The surface that this nanobody covers on its target, a PIN domain-containing protein, is built mainly from helices, with adjoining loops and a short stretch of strand. It mixes nonpolar side chains with acidic and basic ones.

Target sequence: MQQVLIDACGWVACIDAKLNIDQAMETLLGPCEWLLLPSVFDELNRLQEDRGRAKPLLLNMLEAKSTRVEDESRSHTDDALLSHAQEHGCAVLTVDTELKRRLYEANVQVIEVRQNNRLHLIDSL

Starting nanobody: QLQLVESGGGLVQAGGSMRLSCAASRNISGIWMGWHRQAPGKQRELVAKISLGWTRYADSVKGRFTISRDNTKNTVYLQMNSLKVEDTAVYYCAAADFGDYSFYWGQGTQVTVSS

Predicted complex (target, then binder):
Amino acid sequence: MQQVLIDACGWVACIDAKLNIDQAMETLLGPCEWLLLPSVFDELNRLQEDRGRAKPLLLNMLEAKSTRVEDESRSHTDDALLSHAQEHGCAVLTVDTELKRRLYEANVQVIEVRQNNRLHLIDSL
Amino acid sequence: QLQLVESGGGLVQAGGSMRLSCAASRNISGIWMGWHRQAPGKQRELVAKISLGWTRYADSVKGRFTISRDNTKNTVYLQMNSLKVEDTAVYYCAAADFGDYSFYWGQGTQVTVSS
Repeated sequence: MQQVLIDACGWVACIDAKLNIDQAMETLLGPCEWLLLPSVFDELNRLQEDRGRAKPLLLNMLEAKSTRVEDESRSHTDDALLSHAQEHGCAVLTVDTELKRRLYEANVQVIEVRQNNRLHLIDSL
Repeated sequence: QLQLVESGGGLVQAGGSMRLSCAASRNISGIWMGWHRQAPGKQRELVAKISLGWTRYADSVKGRFTISRDNTKNTVYLQMNSLKVEDTAVYYCAAADFGDYSFYWGQGTQVTVSS
């Protein structure tokens, strides 16, 4: 079963695009499991505070759907995402330009939200 | 709106079995469903979840608990075998519809495992 690490900006992009994220992921990858690092969830909570109630990030749904995984002593979220993806063969959902480049160069599958409000696998830079 | 009603909880001796049911007020096809529990003085934790073709379990219950669903009855089940005293908690059914971003909890059912 395919595993997908959720990056904070990837989740925000999906929410803002009003995607049926569960269905979109299934369509793209087949059955898949969402993985959530503690540092990503902490970042999303801070972002939710900054956005206020009018722009909810629906973190209760993310938490319920995702499987929590341990942050293996990384000090930066991007490094933790890359390290975990390489170790366990996970894809990563992100729209961060620099993280996408690092992941692609490491032969990690990258899922992004594009301007057509759909999920895409990056197959080239 | 989606209403979730849990049933099947009660008192059971350690080593015993119990089956919880979660009846939904409408069709649950394509909806993520899960069971959570909250022991006294602890935070609510995920126990088991069922999605579009797969299931997942907390490590503490893996091999002992089984989640299943019957879409024709709009019902999700949690079969709990080899129960331990530390399984004592209020068990909550949850549902998430990612098509319209709705999330629902049931009212909970008490499970008490005695030694």

Residues are numbered sequentially along each chain, not by an antibody scheme, and every mutation is in the binder. All structures and effects on binding described here are computed predictions, not measurements.

## Round 1: Y101F

The Y101F mutation removes the hydroxyl from a CDR3 tyrosine that lies against target I15, K18, L19, I21, L58 and M61 and hydrogen-bonds to the backbone of L19. The change increases the binder's predicted affinity for the target and is carried forward. F101 rests on target K18, L19 and L58. Since a hydrogen bond is lost, the contacts alone do not explain the gain; perhaps burying a hydroxyl in this largely nonpolar patch costs more than the bond repays.

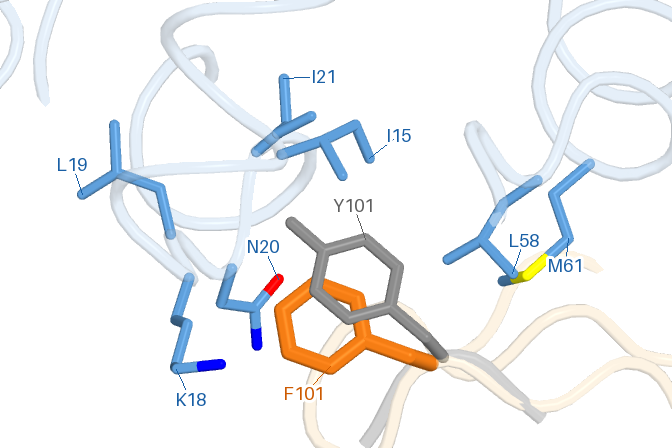
Y101F, with the old side chain in gray, the new one in orange, and target residues including K18, L19 and L58 in blue. Dashes in these pictures mark polar contacts in a single prediction; the text goes by what most predictions agree on, which may be fewer bonds.

## Round 2: S51W

Binder S51, in CDR2, forms a hydrogen bond with target K65. In this model, S51W appears to leave the binder far worse at binding than the best design so far, and serine stays. The variant cannot be placed reliably on the target, which suggests that the bulky indole does not fit beside the lysine.

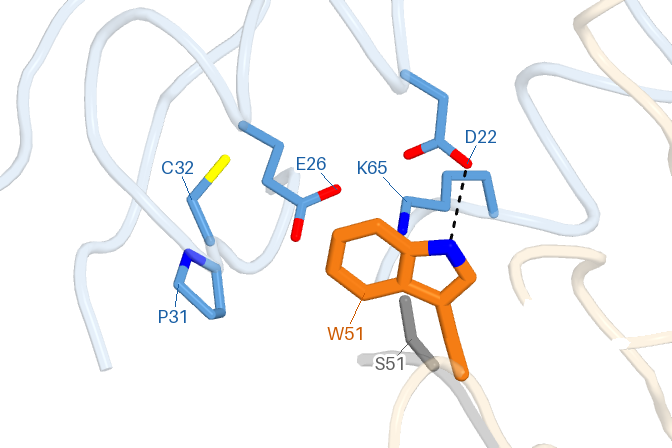
S51W with target D22, E26, P31, C32 and K65.

## Round 3: W32N

W32N puts a small amide in place of the CDR1 tryptophan that covers target A64 and K65. In silico, the variant's affinity declines sharply relative to the best design so far, so W32 is retained. No dependable binding mode emerges. Asparagine probably cannot replace the broad face that tryptophan lays against the end of this helix.

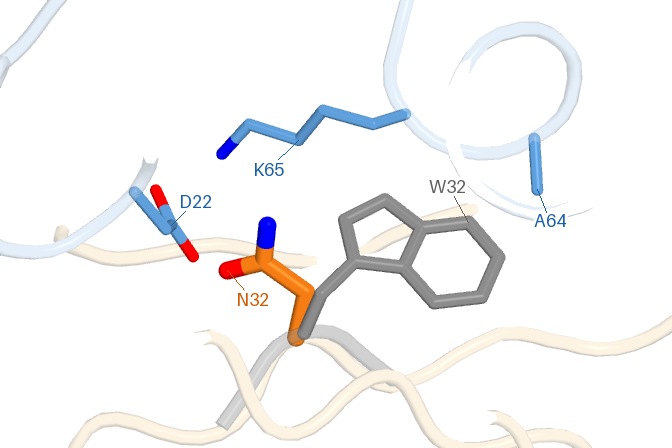
W32N laid onto the earlier design's pose, near target D22, A64 and K65.

## Round 4: F103Q

In the binder's CDR3, F103 sits against target M61 and A64. The F103Q change greatly decreases predicted affinity and is dropped. The modelled complex is too uncertain to assign new contacts, but a flexible, polar glutamine is likely a poor partner for methionine and alanine.

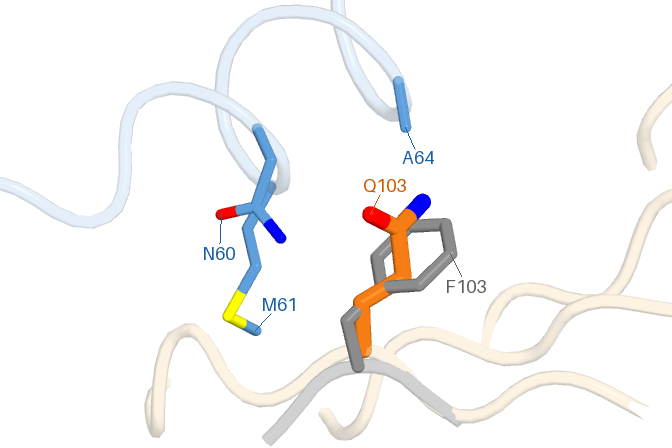
F103Q superimposed on the earlier design's pose, with target N60, M61 and A64.

## Round 5: F101I

F101I exchanges the ring that touches target K18, L19 and L58 for a branched aliphatic side chain. In this model, the mutation appears to make the nanobody a much poorer binder, and F101 remains. The variant finds no convincing position on the target. Hydrophobicity alone seems insufficient here, as isoleucine lacks the reach and flatness of the ring.

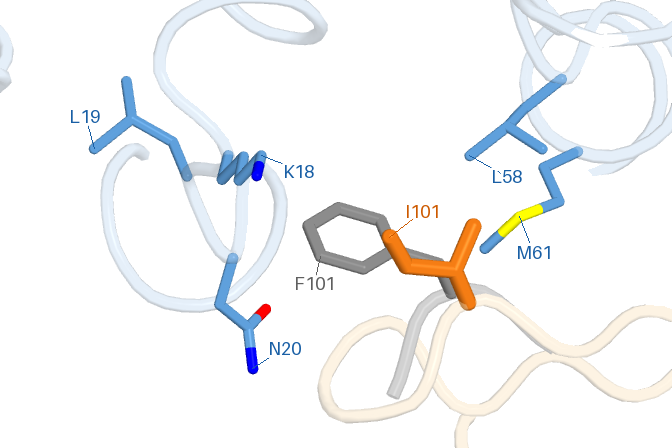
F101I among target K18, L19, N20, L58 and M61.

## Round 6: F103W

F103W enlarges the CDR3 ring that meets target M61 and A64. Computed affinity falls far below that of the best design so far, which keeps F103. Again the binder's placement is uncertain. Taken with F103Q, the result suggests that this site needs a nonpolar side chain and has limited room for it.

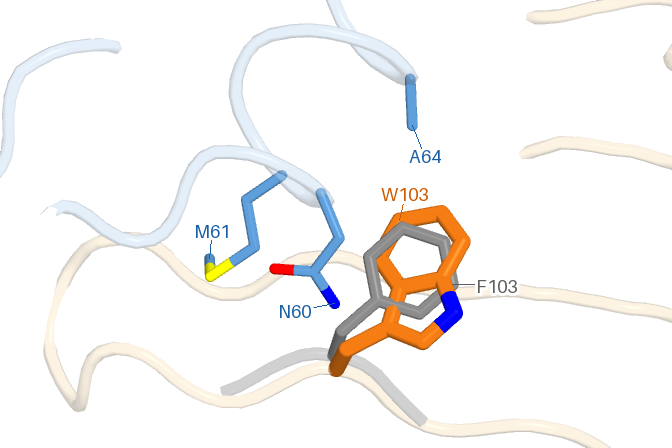
F103W beside target N60, M61 and A64.

## Round 7: A96M

Binder A96, in CDR3, only grazes target M61. Lengthening it with A96M strongly decreases predicted affinity, so alanine is kept. There is no trustworthy complex to inspect, but methionine may crowd the target helix or disturb the binder's own loop. A light contact need not mean that there is space to fill.

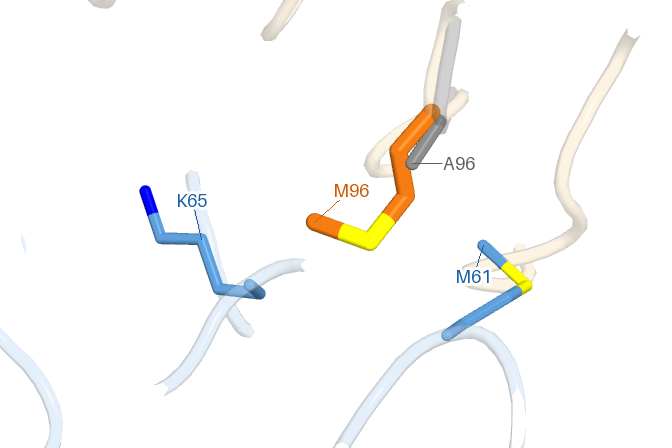
A96M laid onto the earlier design's pose, near target M61 and K65.

## Round 8: W32F

W32F offers a smaller aromatic ring where the binder's tryptophan lies over target A64 and K65. In this model, it appears to leave the binder much worse at binding, and it is set aside. As with asparagine, no well-defined complex results. The size of the indole, and possibly its hydrogen-bonding NH, seems to matter beyond aromatic character.

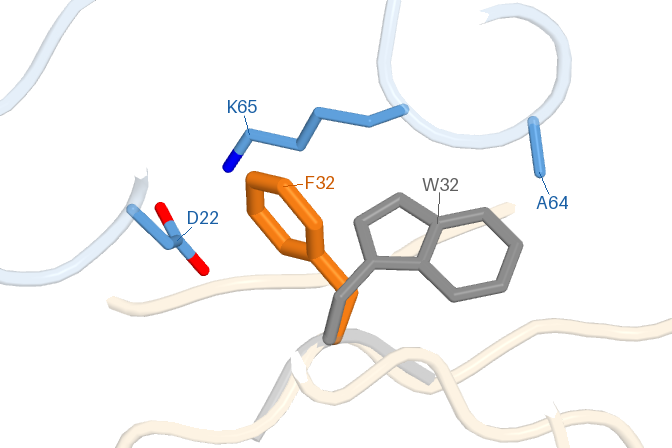
W32F superimposed on the earlier design's pose, with target D22, A64 and K65.

## Round 9: S51D

S51D places a negative charge where the CDR2 serine hydrogen-bonds to target K65. In silico, affinity improves greatly over the best design so far, and the mutation joins Y101F. D51 lies against target K65 and forms a salt bridge with it. This pairing of opposite charges apparently outweighs any repulsion from target D22, which is also close.

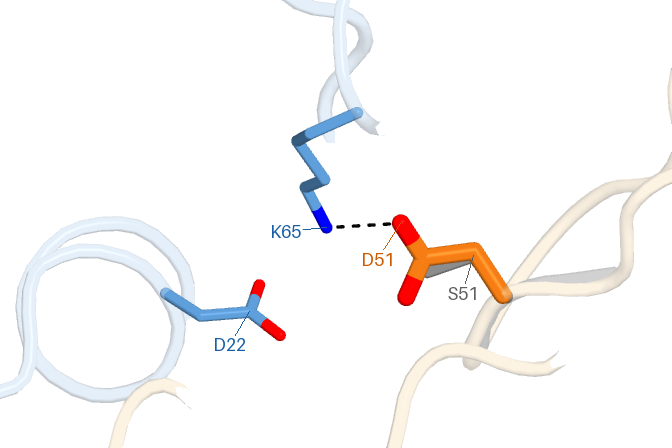
S51D with target D22 and K65.

## Round 10: F101Y

With D51 in place, F101Y returns the hydroxyl to the ring that rests on target K18, L19 and L58. The change markedly decreases the binder's predicted affinity, and phenylalanine stays. Y101 regains its hydrogen bond to the target L19 backbone and touches I15, L19, I21, L58 and M61. These contacts do not account for the loss, but the direction agrees with round 1 and would fit a penalty for burying the hydroxyl.

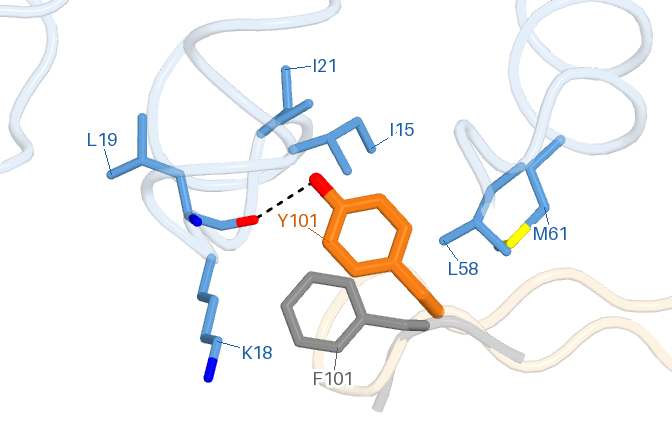
F101Y among target I15, K18, L19, I21, L58 and M61.

## Round 11: K49T

Binder K49, in CDR2, hydrogen-bonds to the backbone of target A64, K65 and S66. In this model, K49T appears to weaken binding severely, so lysine is retained. T49 makes no consistent contact with the target. Binder R56 leaves its salt bridge with target E33 for the backbone of A64 and K65, while binder A96 settles against target M61. Threonine is probably too short to reach the carbonyls at the helix end, and the rearrangement does not seem to compensate.

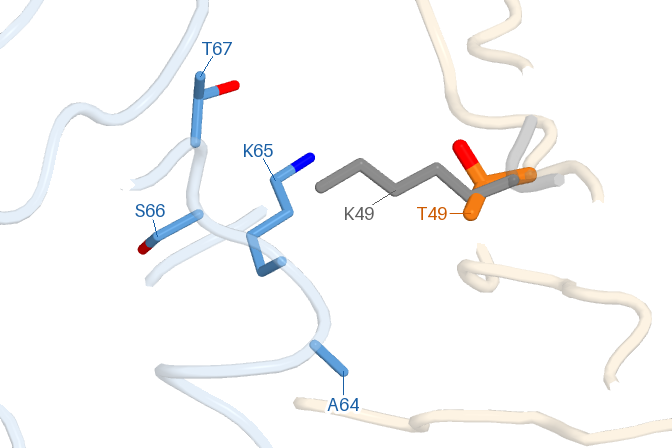
K49T near target A64, K65, S66 and T67.

## Round 12: L52R

L52R introduces a positive charge in place of a CDR2 leucine that leans on target E26. The variant's computed affinity improves over the best design so far, and it is carried forward with S51D/Y101F. R52 still lies along target E26 and now forms salt bridges with D22 and E26. Arginine's long stem and charged tip likely suit this acidic patch, despite the nearby positive charge of target K65.

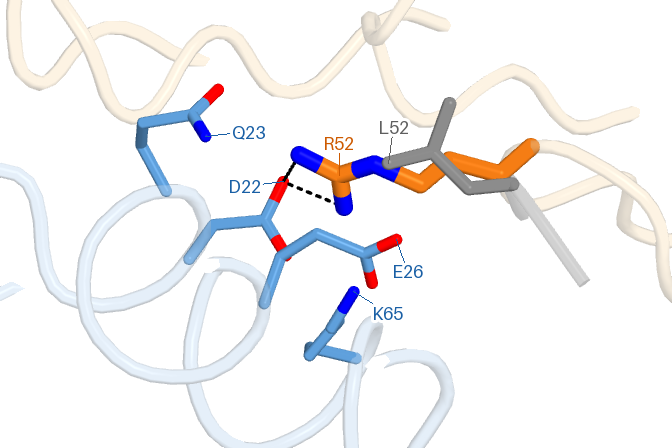
L52R with target D22, Q23, E26 and K65.

## Round 13: D51S

With R52 alongside it, binder D51 still touches target K65 and pairs with its charge. Reversing the earlier mutation with D51S decreases predicted affinity, so aspartate remains. S51 makes a hydrogen bond to K65 in place of the salt bridge. Binder R52 loses its bridge to target D22 and is no longer close to K65, while binder W54 gains a hydrogen bond to the target C32 backbone. Aspartate may therefore help both directly and by positioning the neighbouring arginine.

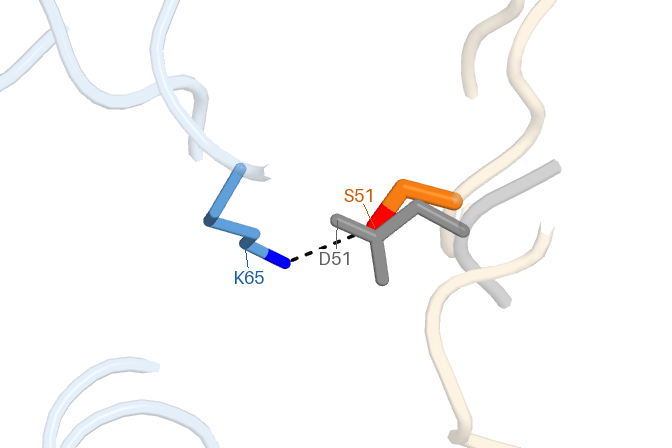
D51S beside target K65.

## Round 14: F98L

Binder F98, in CDR3, nestles among target D22, W34, M61 and K65. In this model, F98L appears to leave the binder far worse at binding, and it is not adopted. Leucine touches the same residues, but binder D51 no longer lies snugly against target K65, and binder R52 loses its salt bridge to D22 along with its proximity to K65. The ring probably fills this site more completely and supports the charged network next to it.

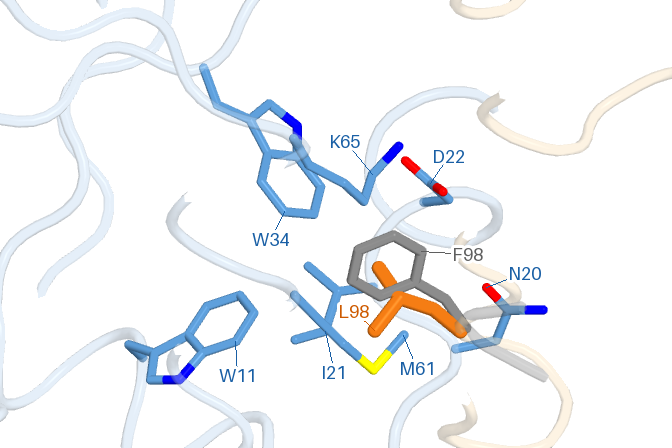
F98L among target residues including D22, W34, M61 and K65.

## Round 15: R56K

R56K keeps the positive charge of a CDR2 arginine that forms a salt bridge with target E33. In silico, the variant's affinity is on par with the best design so far, which retains R56. K56 hydrogen-bonds to target T67 instead. Either the salt bridge contributes little, or the new bond roughly makes up for it.

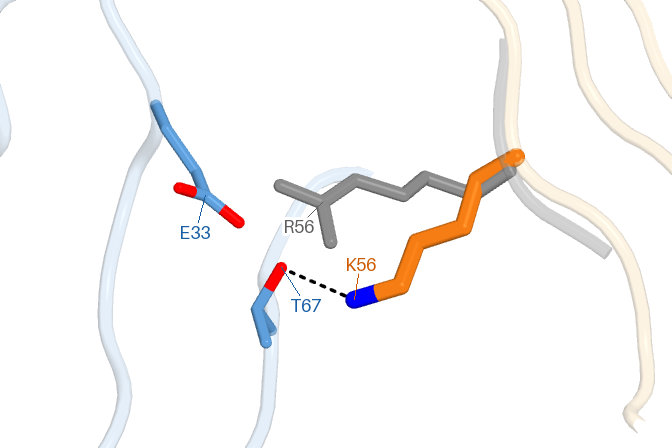
R56K with target E33 and T67.

## Round 16: F98H

F98H substitutes a smaller, polar ring for the phenylalanine surrounded by target D22, W34, M61 and K65. The change greatly decreases the binder's predicted affinity, and F98 is kept. No reliable arrangement of the chains is found. Histidine preserves aromaticity and leucine preserves hydrophobicity, but the site seems to need both, or simply the greater bulk of phenylalanine.

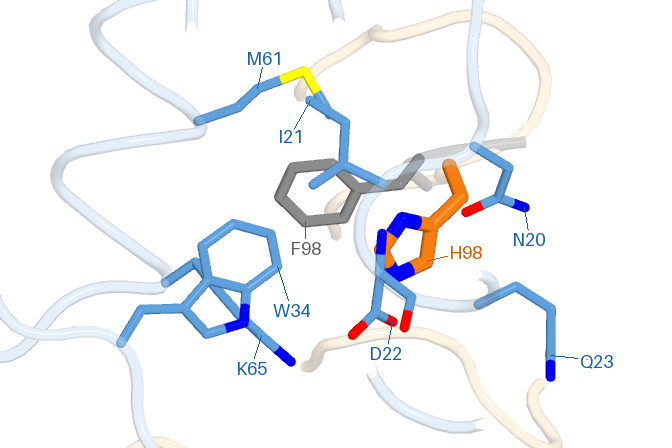
F98H laid onto the earlier design's pose, among target residues including D22, W34, M61 and K65.

## Round 17: D51Y

D51Y replaces the aspartate paired with target K65 by a large, neutral ring. In this model, the mutation appears to make binding much weaker, so D51 stays. Y51 hydrogen-bonds to target E26 instead, and binder F98 gains contact with target W11. Binder W32 no longer rests on target A64, and binder R52 parts from D22 and K65. As with tryptophan here, bulk probably disrupts the fit, and the charge pairing is lost as well.

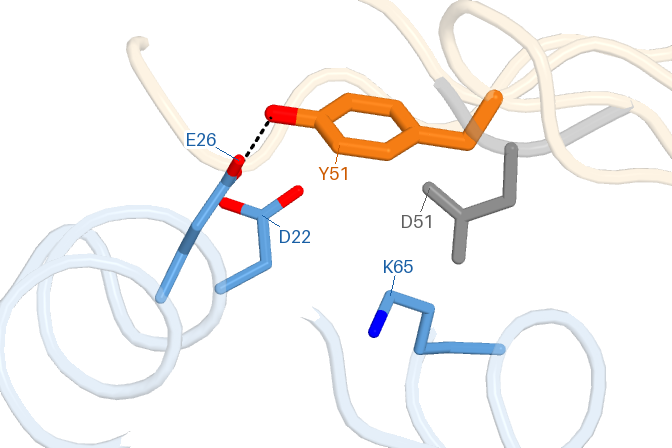
D51Y near target D22, E26 and K65.

## What the target wants from a binder

The best design overall is S51D/L52R/Y101F. It is predicted to bind far better than the starting nanobody, and its interface is modelled with confidence.

Final nanobody: QLQLVESGGGLVQAGGSMRLSCAASRNISGIWMGWHRQAPGKQRELVAKIDRGWTRYADSVKGRFTISRDNTKNTVYLQMNSLKVEDTAVYYCAAADFGDFSFYWGQGTQVTVSS

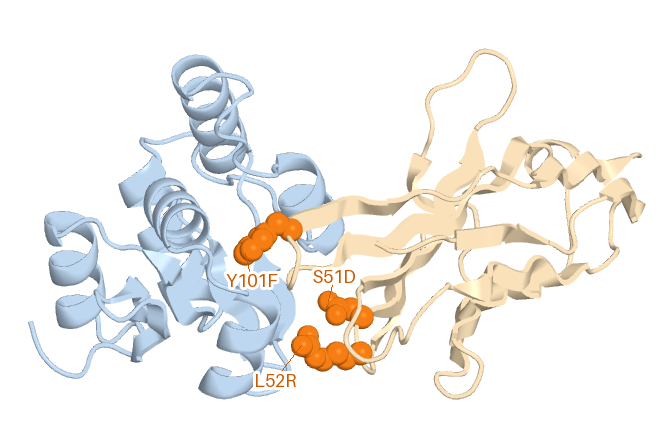
The whole final complex, with the target in pale blue, the binder in pale orange, and binder D51, R52 and F101 as orange spheres.

The predictions favor a set of closely fitted aromatic side chains. Binder W32 covers target A64 and K65 and, in the final complex, hydrogen-bonds to the A64 backbone. In CDR3, F98 sits among target D22, W34, M61 and K65, F101 meets K18, L19 and L58, and F103 rests on M61. Every alternative tried at these positions is predicted to bind less well, even other aromatic residues.

Beside these rings, the predictions favor charges in CDR2 that complement the target: a compact aspartate at binder position 51 for target K65, an arginine at 52 for target D22 and E26, and a lysine at 49 long enough to reach the target backbone around A64 and S66. Binder position 56 is more tolerant, accepting arginine or lysine about equally.

They disfavor large rings at binder position 51, a long side chain at 96, a short one at 49, smaller or more polar replacements for the aromatic residues, a hydroxyl on the ring at 101, and a larger ring at 103. On this surface, matching shape and charge appears to count for more than lengthening the list of contacts.